The target is a MaoC family dehydratase from Chloroflexota.

Target sequence: MTEGSLAFPIIQRTITTEQIARYAEASGDNNPLHLDPAFASQSQFGVVVAHGMLTLAFVSEMLTGAFGRHWLESGRLKVRLKAPAYPGDELRTWGEVVREDDHEGTRKVVCAVGLKDGNDRELIAGDAVVHLPARESLGGN

Starting antibody Fv, numbered sequentially along each chain: VH: QVQLKESGPGLVAPSQSLSITCTVSGLSLTPNHDNWVRQPPGKGLEWLGMINQMGYTFYNSTLKSRLSISKDNSKSQIFLKMNSLQTIDDARYYCVRFLTGEGYSFYWGQGTLVTVSA VL: QAVVTQESALTTSPGETVTLTCRSSTGAVTKLYVANWVQEKPDHLFTGLIGARNNLSPGVPARFSGSLIGDKAALTITGAQTEDEAIYFCALRYNPFMVFGGGTKLTVL

Predicted complex (target, then binder):
Amino acid sequence: MTEGSLAFPIIQRTITTEQIARYAEASGDNNPLHLDPAFASQSQFGVVVAHGMLTLAFVSEMLTGAFGRHWLESGRLKVRLKAPAYPGDELRTWGEVVREDDHEGTRKVVCAVGLKDGNDRELIAGDAVVHLPARESLGGN
Amino acid sequence: QVQLKESGPGLVAPSQSLSITCTVSGLSLTPNHDNWVRQPPGKGLEWLGMINQMGYTFYNSTLKSRLSISKDNSKSQIFLKMNSLQTIDDARYYCVRFLTGEGYSFYWGQGTLVTVSA
Amino acid sequence: QAVVTQESALTTSPGETVTLTCRSSTGAVTKLYVANWVQEKPDHLFTGLIGARNNLSPGVPARFSGSLIGDKAALTITGAQTEDEAIYFCALRYNPFMVFGGGTKLTVL
């Protein structure tokens, strides 16, 4: 079950149109749904929405903070994008360890993770897996 | 062909709540976003909020704590609720429907006058 | 907070071209803003003119057009008619919210 030493650094961010524009420039994803209010006003959303990958980056940031280089080396993340983020949304990540398994000298850590707003509207729900070194005594290091 | 008609209480006591129903006739399958707007006597227009096609709501930030917008698509109705009315809330209240898709045409209701009196 | 500014009043004559403007306090109005134009006639009769870009709503006369002029949104009436005497509001959408200008009273003499 959950080890007391595994803590998820909660990421809390407000979505802004400036953030969305910077992400579009950096990623090259210039879909007008994210950038053009006239286009977005005619969509089902009525306003521009953040890129799904921008909001997913908050979950990835939390996982990198929790697991460091091990996340980069062995992390796997499967998500569902359940709702868009609108400008002005205040978003908060969440995560919990669901189980740990010993597997051939490593610890396989399985997590439930996601992203939600202040009204518990769920934007992202997912599962994360990372492989950590076997737990060791630190007394001899 | 699309017509919007607001139905409200007319007179509201201070500190009480306002409920207005907008009924849309001229049935349309065209997707839409619905807005509420008010005009105080002798003044300009103030946007109150919007409910989008997905049912998500957006509110004027200064009024957000007092507003609730909802809709019932089966009855072609959009609802505005506003709490804690004061005399500064005297206005004609309008629903405004934007049709999504080509052109983004929009239609205004006649408005309903709301007076807050002691 | 954002303020949308319009001329308080303009006077024109039948057959003249008149342009109403709409300015944002937050910077230049660009294609990133959705400028809506609406006409108010007595008694509280509102007609949507332009909902997105330069697209006229059905039934709006072709003499109306929307554009960007410098850093402002603009509504132009080419060949004004006496029935165009009205109050004209613009609204700018600031994602996710919308702000109306104070309105321009257009007199057609």
């Amino acid at each position: 079950m959950t080890e007391g030493s595994l803590a998820f650094p909660i990421i809390q961010r407000t979505i802004t149109t400036e953030q969305i524009a910077r992400y579009a420039e950096a990623s090259g994803d210039n879909n007008p749904l994210h950038l053009d209010p006239a286009f977005a006003s005619q969509s089902q959303f009525g306003v521009v929405v953040a890129h799904g990958m921008l909001t997913l980056a908050f979950v990835s940031e939390m996982l990198t903070g929790a697991f460091g280089r091990h996340w980069l080396e062995s992390g796997r993340l499967k998500v569902r994008l359940k709702a868009p983020a609108y400008p002005g949304d205040e978003l908060r990540t969440w995560g919990e360890v669901v189980r740990e398994d010993d597997h051939e000298g490593t610890r396989k850590v399985v997590c439930a993770v996601g992203l939600k707003d202040g009204n518990d509207r769920e934007l992202i729900a997912g599962d994360a897996v990372v492989h950590l070194p076997a737990r060791e005594s630190l007394g001899g290091n | 062909q699309v017509q919007l008609k607001e139905s409200g209480p007319g007179l509201v006591a201070p500190s009480q709540s306002l409920s207005i129903t907008c009924t849309v006739s001229g049935l349309s399958l065209t997707p839409n976003h619905d807005n509420w707007v008010r005009q105080p006597p002798g003044k300009g227009l103030e946007w109150l909020g919007m409910i989008n096609q997905m049912g998500y709501t957006f509110y004027n930030s200064t009024l957000k704590s007092r507003l609730s917008i909802s809709k019932d698509n089966s009855k072609s109705q959009i609802f505005l609720k506003m709490n804690s009315l004061q005399t500064i809330d005297d206005a004609r209240y309008y629903c405004v429907r934007f049709l999504t898709g080509e052109g983004y045409s929009f239609y205004w209701g006649q408005g309903t006058l709301v007076t807050v009196s002691a | 907070q954002a303020v949308v500014t319009q001329e308080s009043a303009l006077t024109t004559s039948p057959g003249e071209t008149v342009t109403l403007t709409c300015r944002s306090s937050t910077g230049a109005v660009t294609k990133l803003y959705v400028a809506n134009w609406v006409q108010e006639k007595p008694d509280h009769l509102f007609t949507g003119l332009i909902g997105a870009r330069n697209n006229l709503s059905p039934g709006v006369p072709a003499r109306f057009s929307g554009s960007l002029i410098g850093d402002k949104a603009a509504l132009t009436i080419t060949g004004a008619q006496t029935e165009d005497e009205a109050i004209y509001f613009c609204a700018l959408r600031y994602n996710p919210f919308m702000v109306f200008g104070g309105g321009t009273k257009l007199t057609v003499l």

Every structure and effect on binding here is a computational prediction rather than a measurement.

How should asparagine in place of light Val34 rank against the starting design, our running best? Below it, in predicted binding. In CDR-L1, valine rests against the target's Pro37 and Ala38, while asparagine keeps only Ala38. Contacts shift elsewhere too, with heavy His33 losing its hydrogen bond to the target's Ser43 backbone. This small helical patch seems to prefer a nonpolar partner, so valine stays.

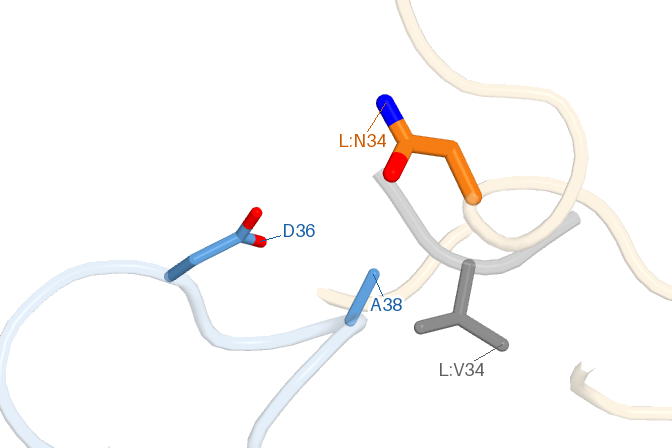
Asparagine (orange) in place of light Val34 (gray, overlaid on the new pose), near the target's Asp36 and Ala38 (blue). The close-ups each come from a single predicted structure, whose polar contacts are dashed; the description keeps to bonds found in a majority of the models.

What would you expect from glutamate in place of heavy Tyr56, together with glutamine in place of heavy Gly103? Probably much weaker binding, with no reliable placement on the target. Tyr56, in CDR-H2, lies against the target's Tyr86 and Arg121 and hydrogen-bonds to its Asp89, while Gly103, in CDR-H3, just grazes the target's Gln42. Glutamate could repel Asp89 and glutamine could crowd the loop, but their effects cannot be separated. Both are dropped.

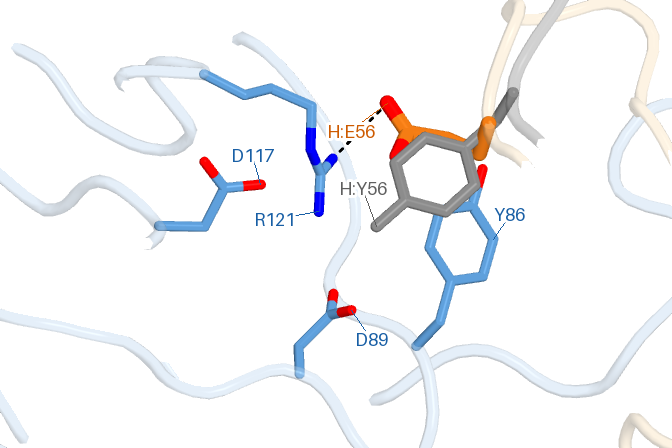
Glutamate in place of heavy Tyr56, with the target's Tyr86, Asp89 and Arg121.

Does leucine in place of light Asn95 make a stronger binder? No, the prediction is about equivalent. This CDR-L3 asparagine touches the target's Val48 and hydrogen-bonds to its backbone. Leucine gives up the bond but touches both Val48 and the target's Thr17, apparently an even trade. The running best is unchanged.

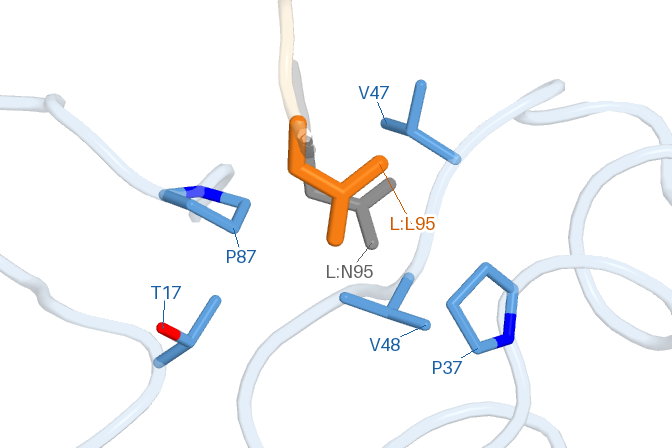
Leucine in place of light Asn95, with the target's Thr17, Val47 and Val48.

Where should tryptophan in place of light Asn95 rank? Far below the running best in predicted binding. The model cannot settle on an arrangement for the complex. Leucine showed that the bond to the target's Val48 is dispensable, so the bulky, rigid ring is the likelier problem.

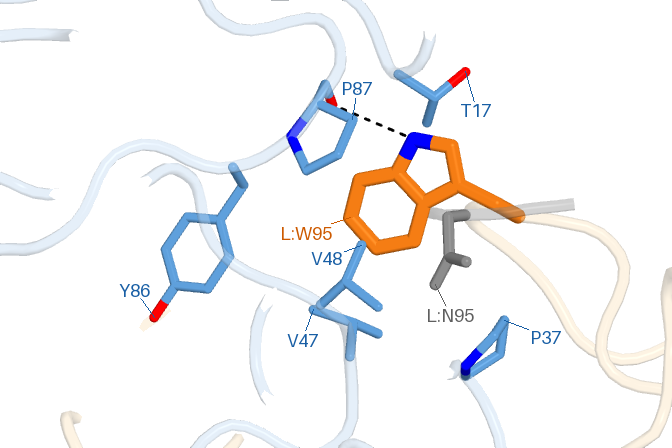
Tryptophan in place of light Asn95, with the target's Pro37, Val47 and Val48.

What might valine in place of light Leu32 do to binding, if anything? Probably nothing much. The CDR-L1 leucine leans on the target's Pro37, which the shorter valine hardly reaches, while light Pro96 picks up the target's Val47. The Leu32 contact looks peripheral, and the substitution is not kept.

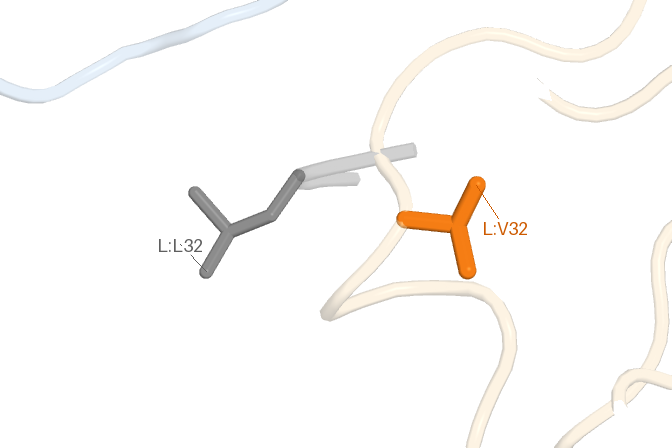
Valine in place of light Leu32, with the old binder overlaid on the new pose.

Is binding stronger with phenylalanine in place of heavy Asn52 and tyrosine in place of heavy Glu102? No, it is predicted to be far weaker, and the placement becomes uncertain. Asn52, in CDR-H2, nestles against the target's Phe45 and hydrogen-bonds to that residue's backbone and to the target's Tyr86. Phenylalanine's side chain can make neither bond. Glu102 has no consistent target contact, making position 52 the likelier cause, though this step does not isolate it.

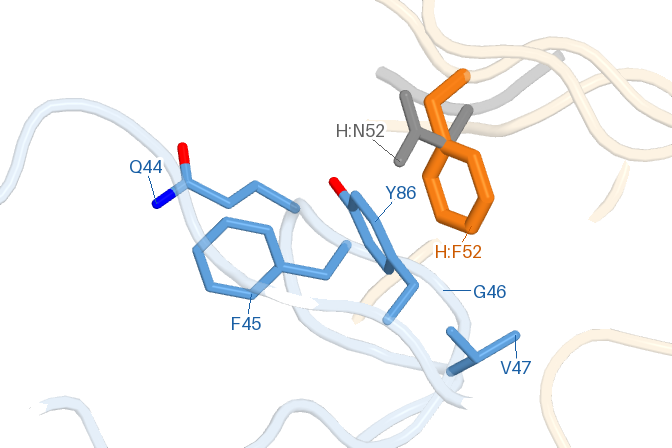
Phenylalanine in place of heavy Asn52, overlaid on the earlier pose, with the target's Phe45 and Tyr86.

How should asparagine in place of heavy Phe58 rank? Far below the running best, by prediction. The CDR-H2 ring sits against the target's Val47 and Tyr86, and with asparagine no dependable binding geometry emerges. A small polar amide is presumably a poor cover for that hydrophobic surface.

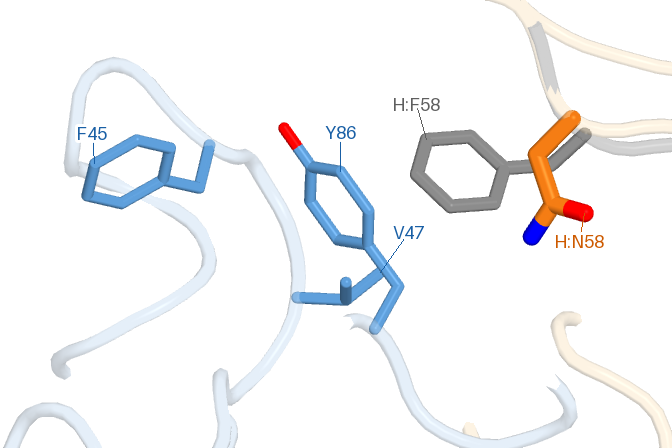
Asparagine in place of heavy Phe58, overlaid on the earlier pose, with the target's Val47 and Tyr86.

What would you expect from glycine in place of heavy Phe58? Probably a large loss of binding, again without a trustworthy pose. Glycine offers the target's Val47 and Tyr86 no side chain at all. Taken with asparagine, this suggests the position needs hydrophobic bulk, and phenylalanine stays.

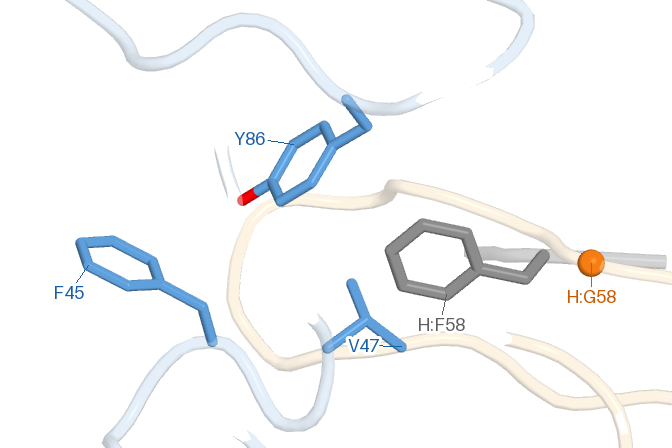
Glycine in place of heavy Phe58, with the target's Val47 and Tyr86.

Does tyrosine in place of heavy Met54 give a stronger binder? No, the two are predicted to be roughly equivalent. Both lie along the target's Gln44 and Phe45, and tyrosine adds a hydrogen bond to Gln44. Gains and losses elsewhere may cancel it out, including heavy Asn52 no longer nestling against Phe45. Methionine remains in this CDR-H2 position.

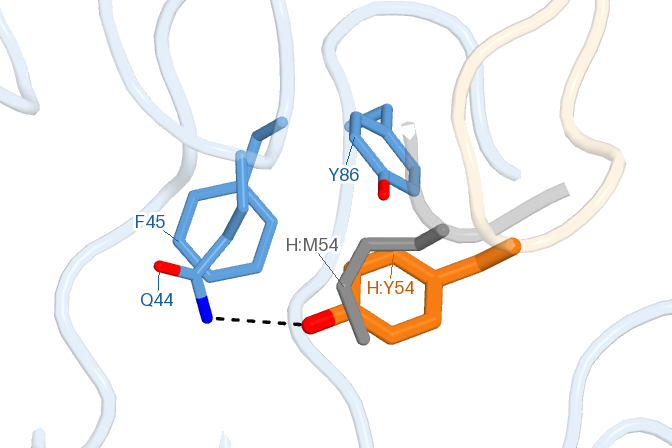
Tyrosine in place of heavy Met54, with the target's Gln44 and Phe45.

Where should tryptophan in place of heavy Tyr56 rank? Far below the running best in predicted binding, with the docking left unresolved. Tryptophan is aromatic too, but it lacks the hydroxyl tyrosine can offer the target's Asp89, and its wider ring may fit poorly beside the target's Tyr86 and Arg121.

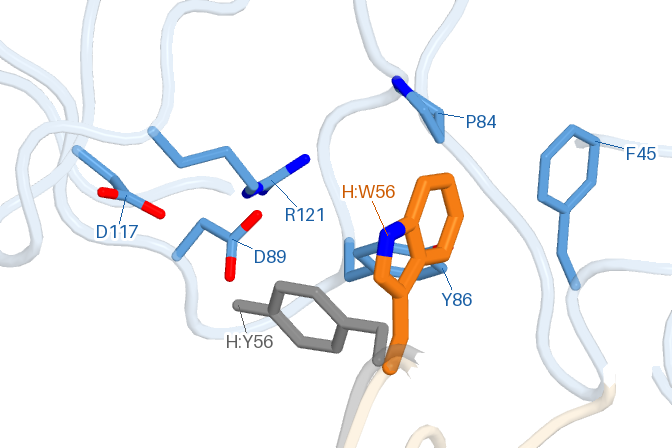
Tryptophan in place of heavy Tyr56, overlaid on the earlier pose, with the target's Tyr86, Asp89 and Arg121.

What might serine in place of heavy Gly103 do to binding? Probably strengthen it. Where glycine only brushed the target's Gln42, serine hydrogen-bonds to it through the binder's backbone. Serine is less flexible and may steady CDR-H3 in a suitable shape. Heavy Tyr104 slips off the target's Ser41 and light Leu32 off its Pro37, but this variant becomes the running best.

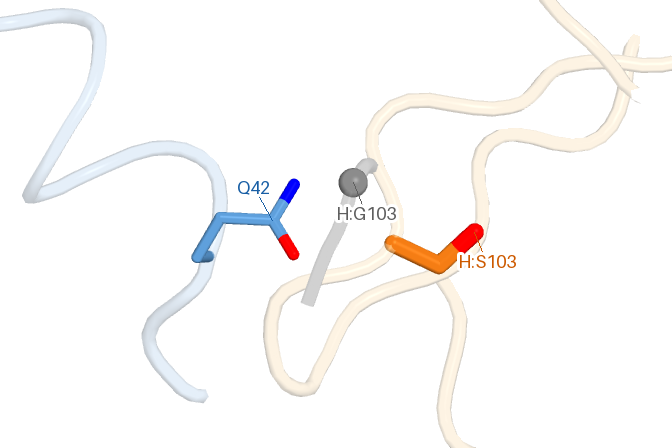
Serine in place of heavy Gly103, with the target's Gln42.

Is binding stronger with histidine in place of light Arg53? No, it is predicted to be about the same. Histidine keeps this CDR-L2 position's contact with the target's Ala38 but loses the salt bridge to its Asp36. A new backbone hydrogen bond between heavy Gln53 and the target's Gln44 may compensate, or the bridge may contribute little. Arginine stays.

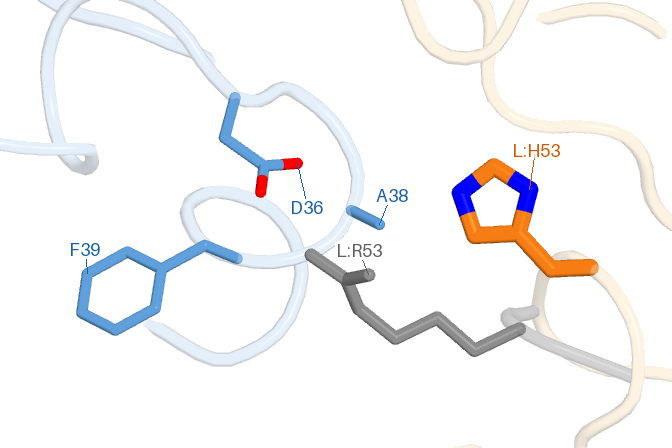
Histidine in place of light Arg53, with the target's Asp36 and Ala38.

How should arginine in place of heavy Tyr56 rank? Below the running best in predicted binding. Arginine still touches the target's Tyr86 and turns the hydrogen bond with its Asp89 into a salt bridge, but loses contact with its Arg121. In this setting, the charge pair apparently does not make up for the ring's fit, so tyrosine is retained.

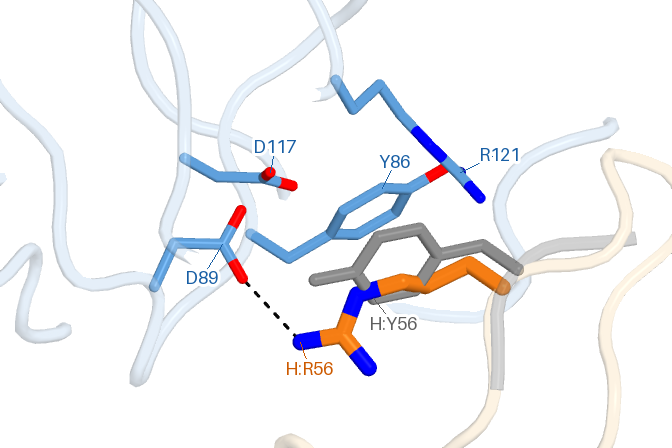
Arginine in place of heavy Tyr56, with the target's Tyr86, Asp89 and Arg121.

What would you expect from asparagine in place of heavy His33, plus arginine in place of heavy Phe98? Probably far weaker binding, with no convincing model of the complex. His33, in CDR-H1, hydrogen-bonds to the target's backbone at Ser41, Ser43 and Gly46 and lies against its Gln44 and Gly46. Phe98 makes no lasting target contact but might support CDR-H3. Either substitution could be responsible, and neither is kept.

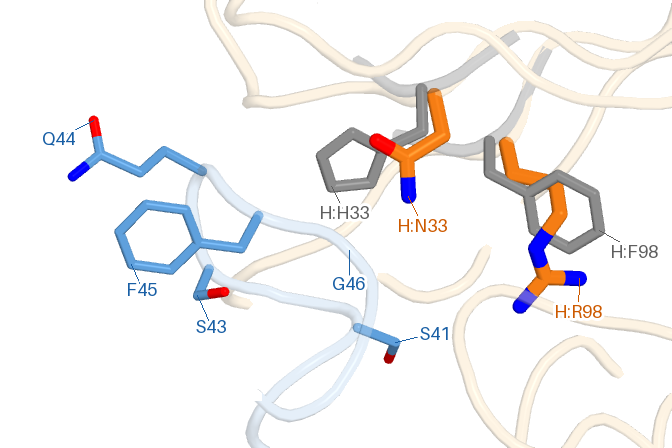
Asparagine in place of heavy His33 and arginine in place of heavy Phe98, overlaid on the earlier pose, with the target's Ser41, Ser43 and Gly46.

Does asparagine in place of heavy His33 make a stronger binder on its own? No, a weaker one is predicted. Of histidine's contacts, asparagine keeps only the bond to the target's Ser43 backbone, and new contacts elsewhere do not make up the difference. The ring seems to span this loop better. The loss is milder than in the previous step, implying that arginine at heavy position 98 added harm there.

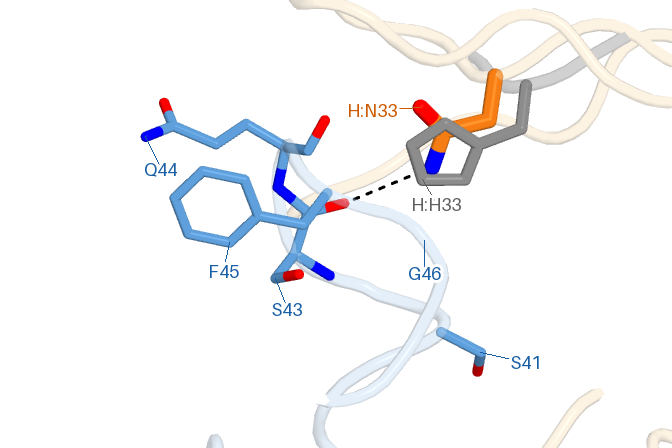
Asparagine in place of heavy His33, with the target's Ser41, Ser43 and Gly46.

Where should arginine in place of heavy His33, with phenylalanine in place of light Asn95, rank? Far below the running best in predicted binding, and without a well-defined pose. Arginine may be too long to reproduce histidine's backbone bonds. Asn95 now touches the target's Val47 and Val48, where phenylalanine could crowd as tryptophan seemed to. The blame cannot be divided, and both are dropped.

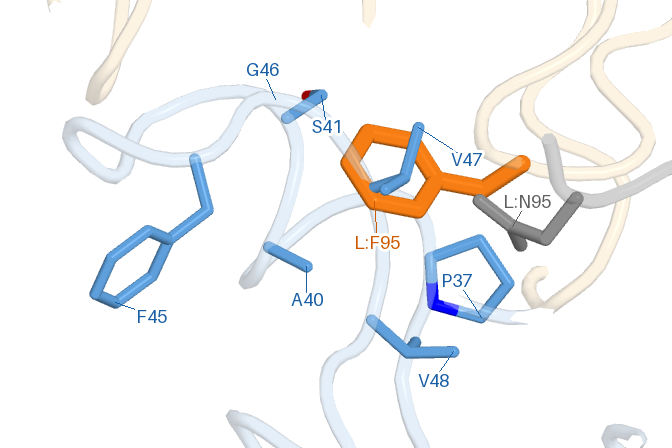
Phenylalanine in place of light Asn95, overlaid on the earlier pose, with the target's Val47 and Val48.

What might arginine in place of heavy Tyr56 do alongside alanine in place of light Pro96? Probably strengthen binding. Arginine forms the salt bridge with the target's Asp89 and now lies against both its Tyr86 and Arg121, despite the latter's like charge. Proline touched the target's Pro87, whereas alanine only skims its Val47. Light Asn95 moves from the target's Val48 to Pro87, and heavy Phe58 leaves Val47.

Since this arginine alone lowered predicted binding, the alanine makes the difference, perhaps by letting CDR-L3 and the wider interface resettle. Alanine is never tried alone, so whether it needs the arginine is unknown. Both are carried forward.

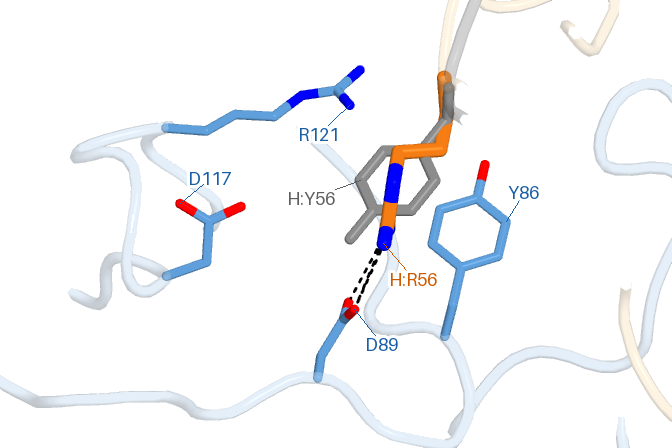
Arginine in place of heavy Tyr56, with the target's Tyr86, Asp89 and Arg121.

That variant is the best overall, carrying heavy Ser103, heavy Arg56 and light Ala96. Its interface is confidently modelled, and its predicted binding is far better than the starting design's.

Final sequence: VH: QVQLKESGPGLVAPSQSLSITCTVSGLSLTPNHDNWVRQPPGKGLEWLGMINQMGRTFYNSTLKSRLSISKDNSKSQIFLKMNSLQTIDDARYYCVRFLTGESYSFYWGQGTLVTVSA VL: QAVVTQESALTTSPGETVTLTCRSSTGAVTKLYVANWVQEKPDHLFTGLIGARNNLSPGVPARFSGSLIGDKAALTITGAQTEDEAIYFCALRYNAFMVFGGGTKLTVL

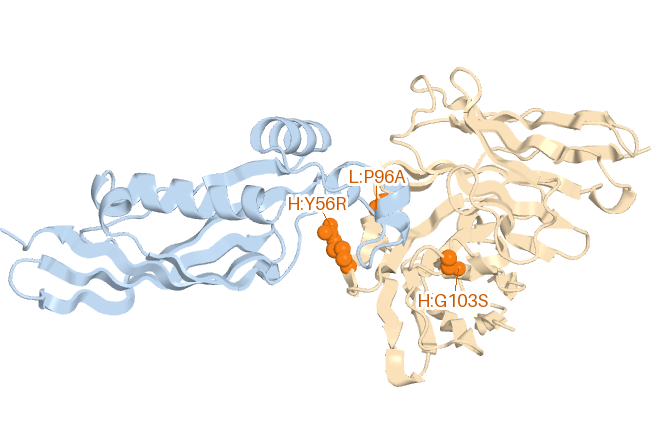
The final complex, with the target pale blue, the binder pale orange and the changed side chains as orange spheres.

For this target, the predictions favor a heavy chain that grips the stretch from Ser41 to Gly46, largely by its backbone, and covers Tyr86. That means histidine at heavy 33, a compact hydrogen-bonding asparagine at heavy 52 and a hydrophobic ring at heavy 58. Serine at heavy 103 suits a CDR-H3 whose backbone gathers around the target's Gln42. Heavy 56 needs to meet the target's Tyr86 and Arg121 while bonding to its Asp89, through tyrosine or, with light Ala96, arginine.

On the light chain, the predictions favor nonpolar valine at 34 against the target's Pro37, and asparagine or leucine at 95. Light 32, light 53 and heavy 54 tolerate the alternatives tried. They argue against shrinking heavy His33 or Phe58, putting tryptophan at heavy 56 or light 95, and assuming that an extra hydrogen bond or salt bridge will help by itself.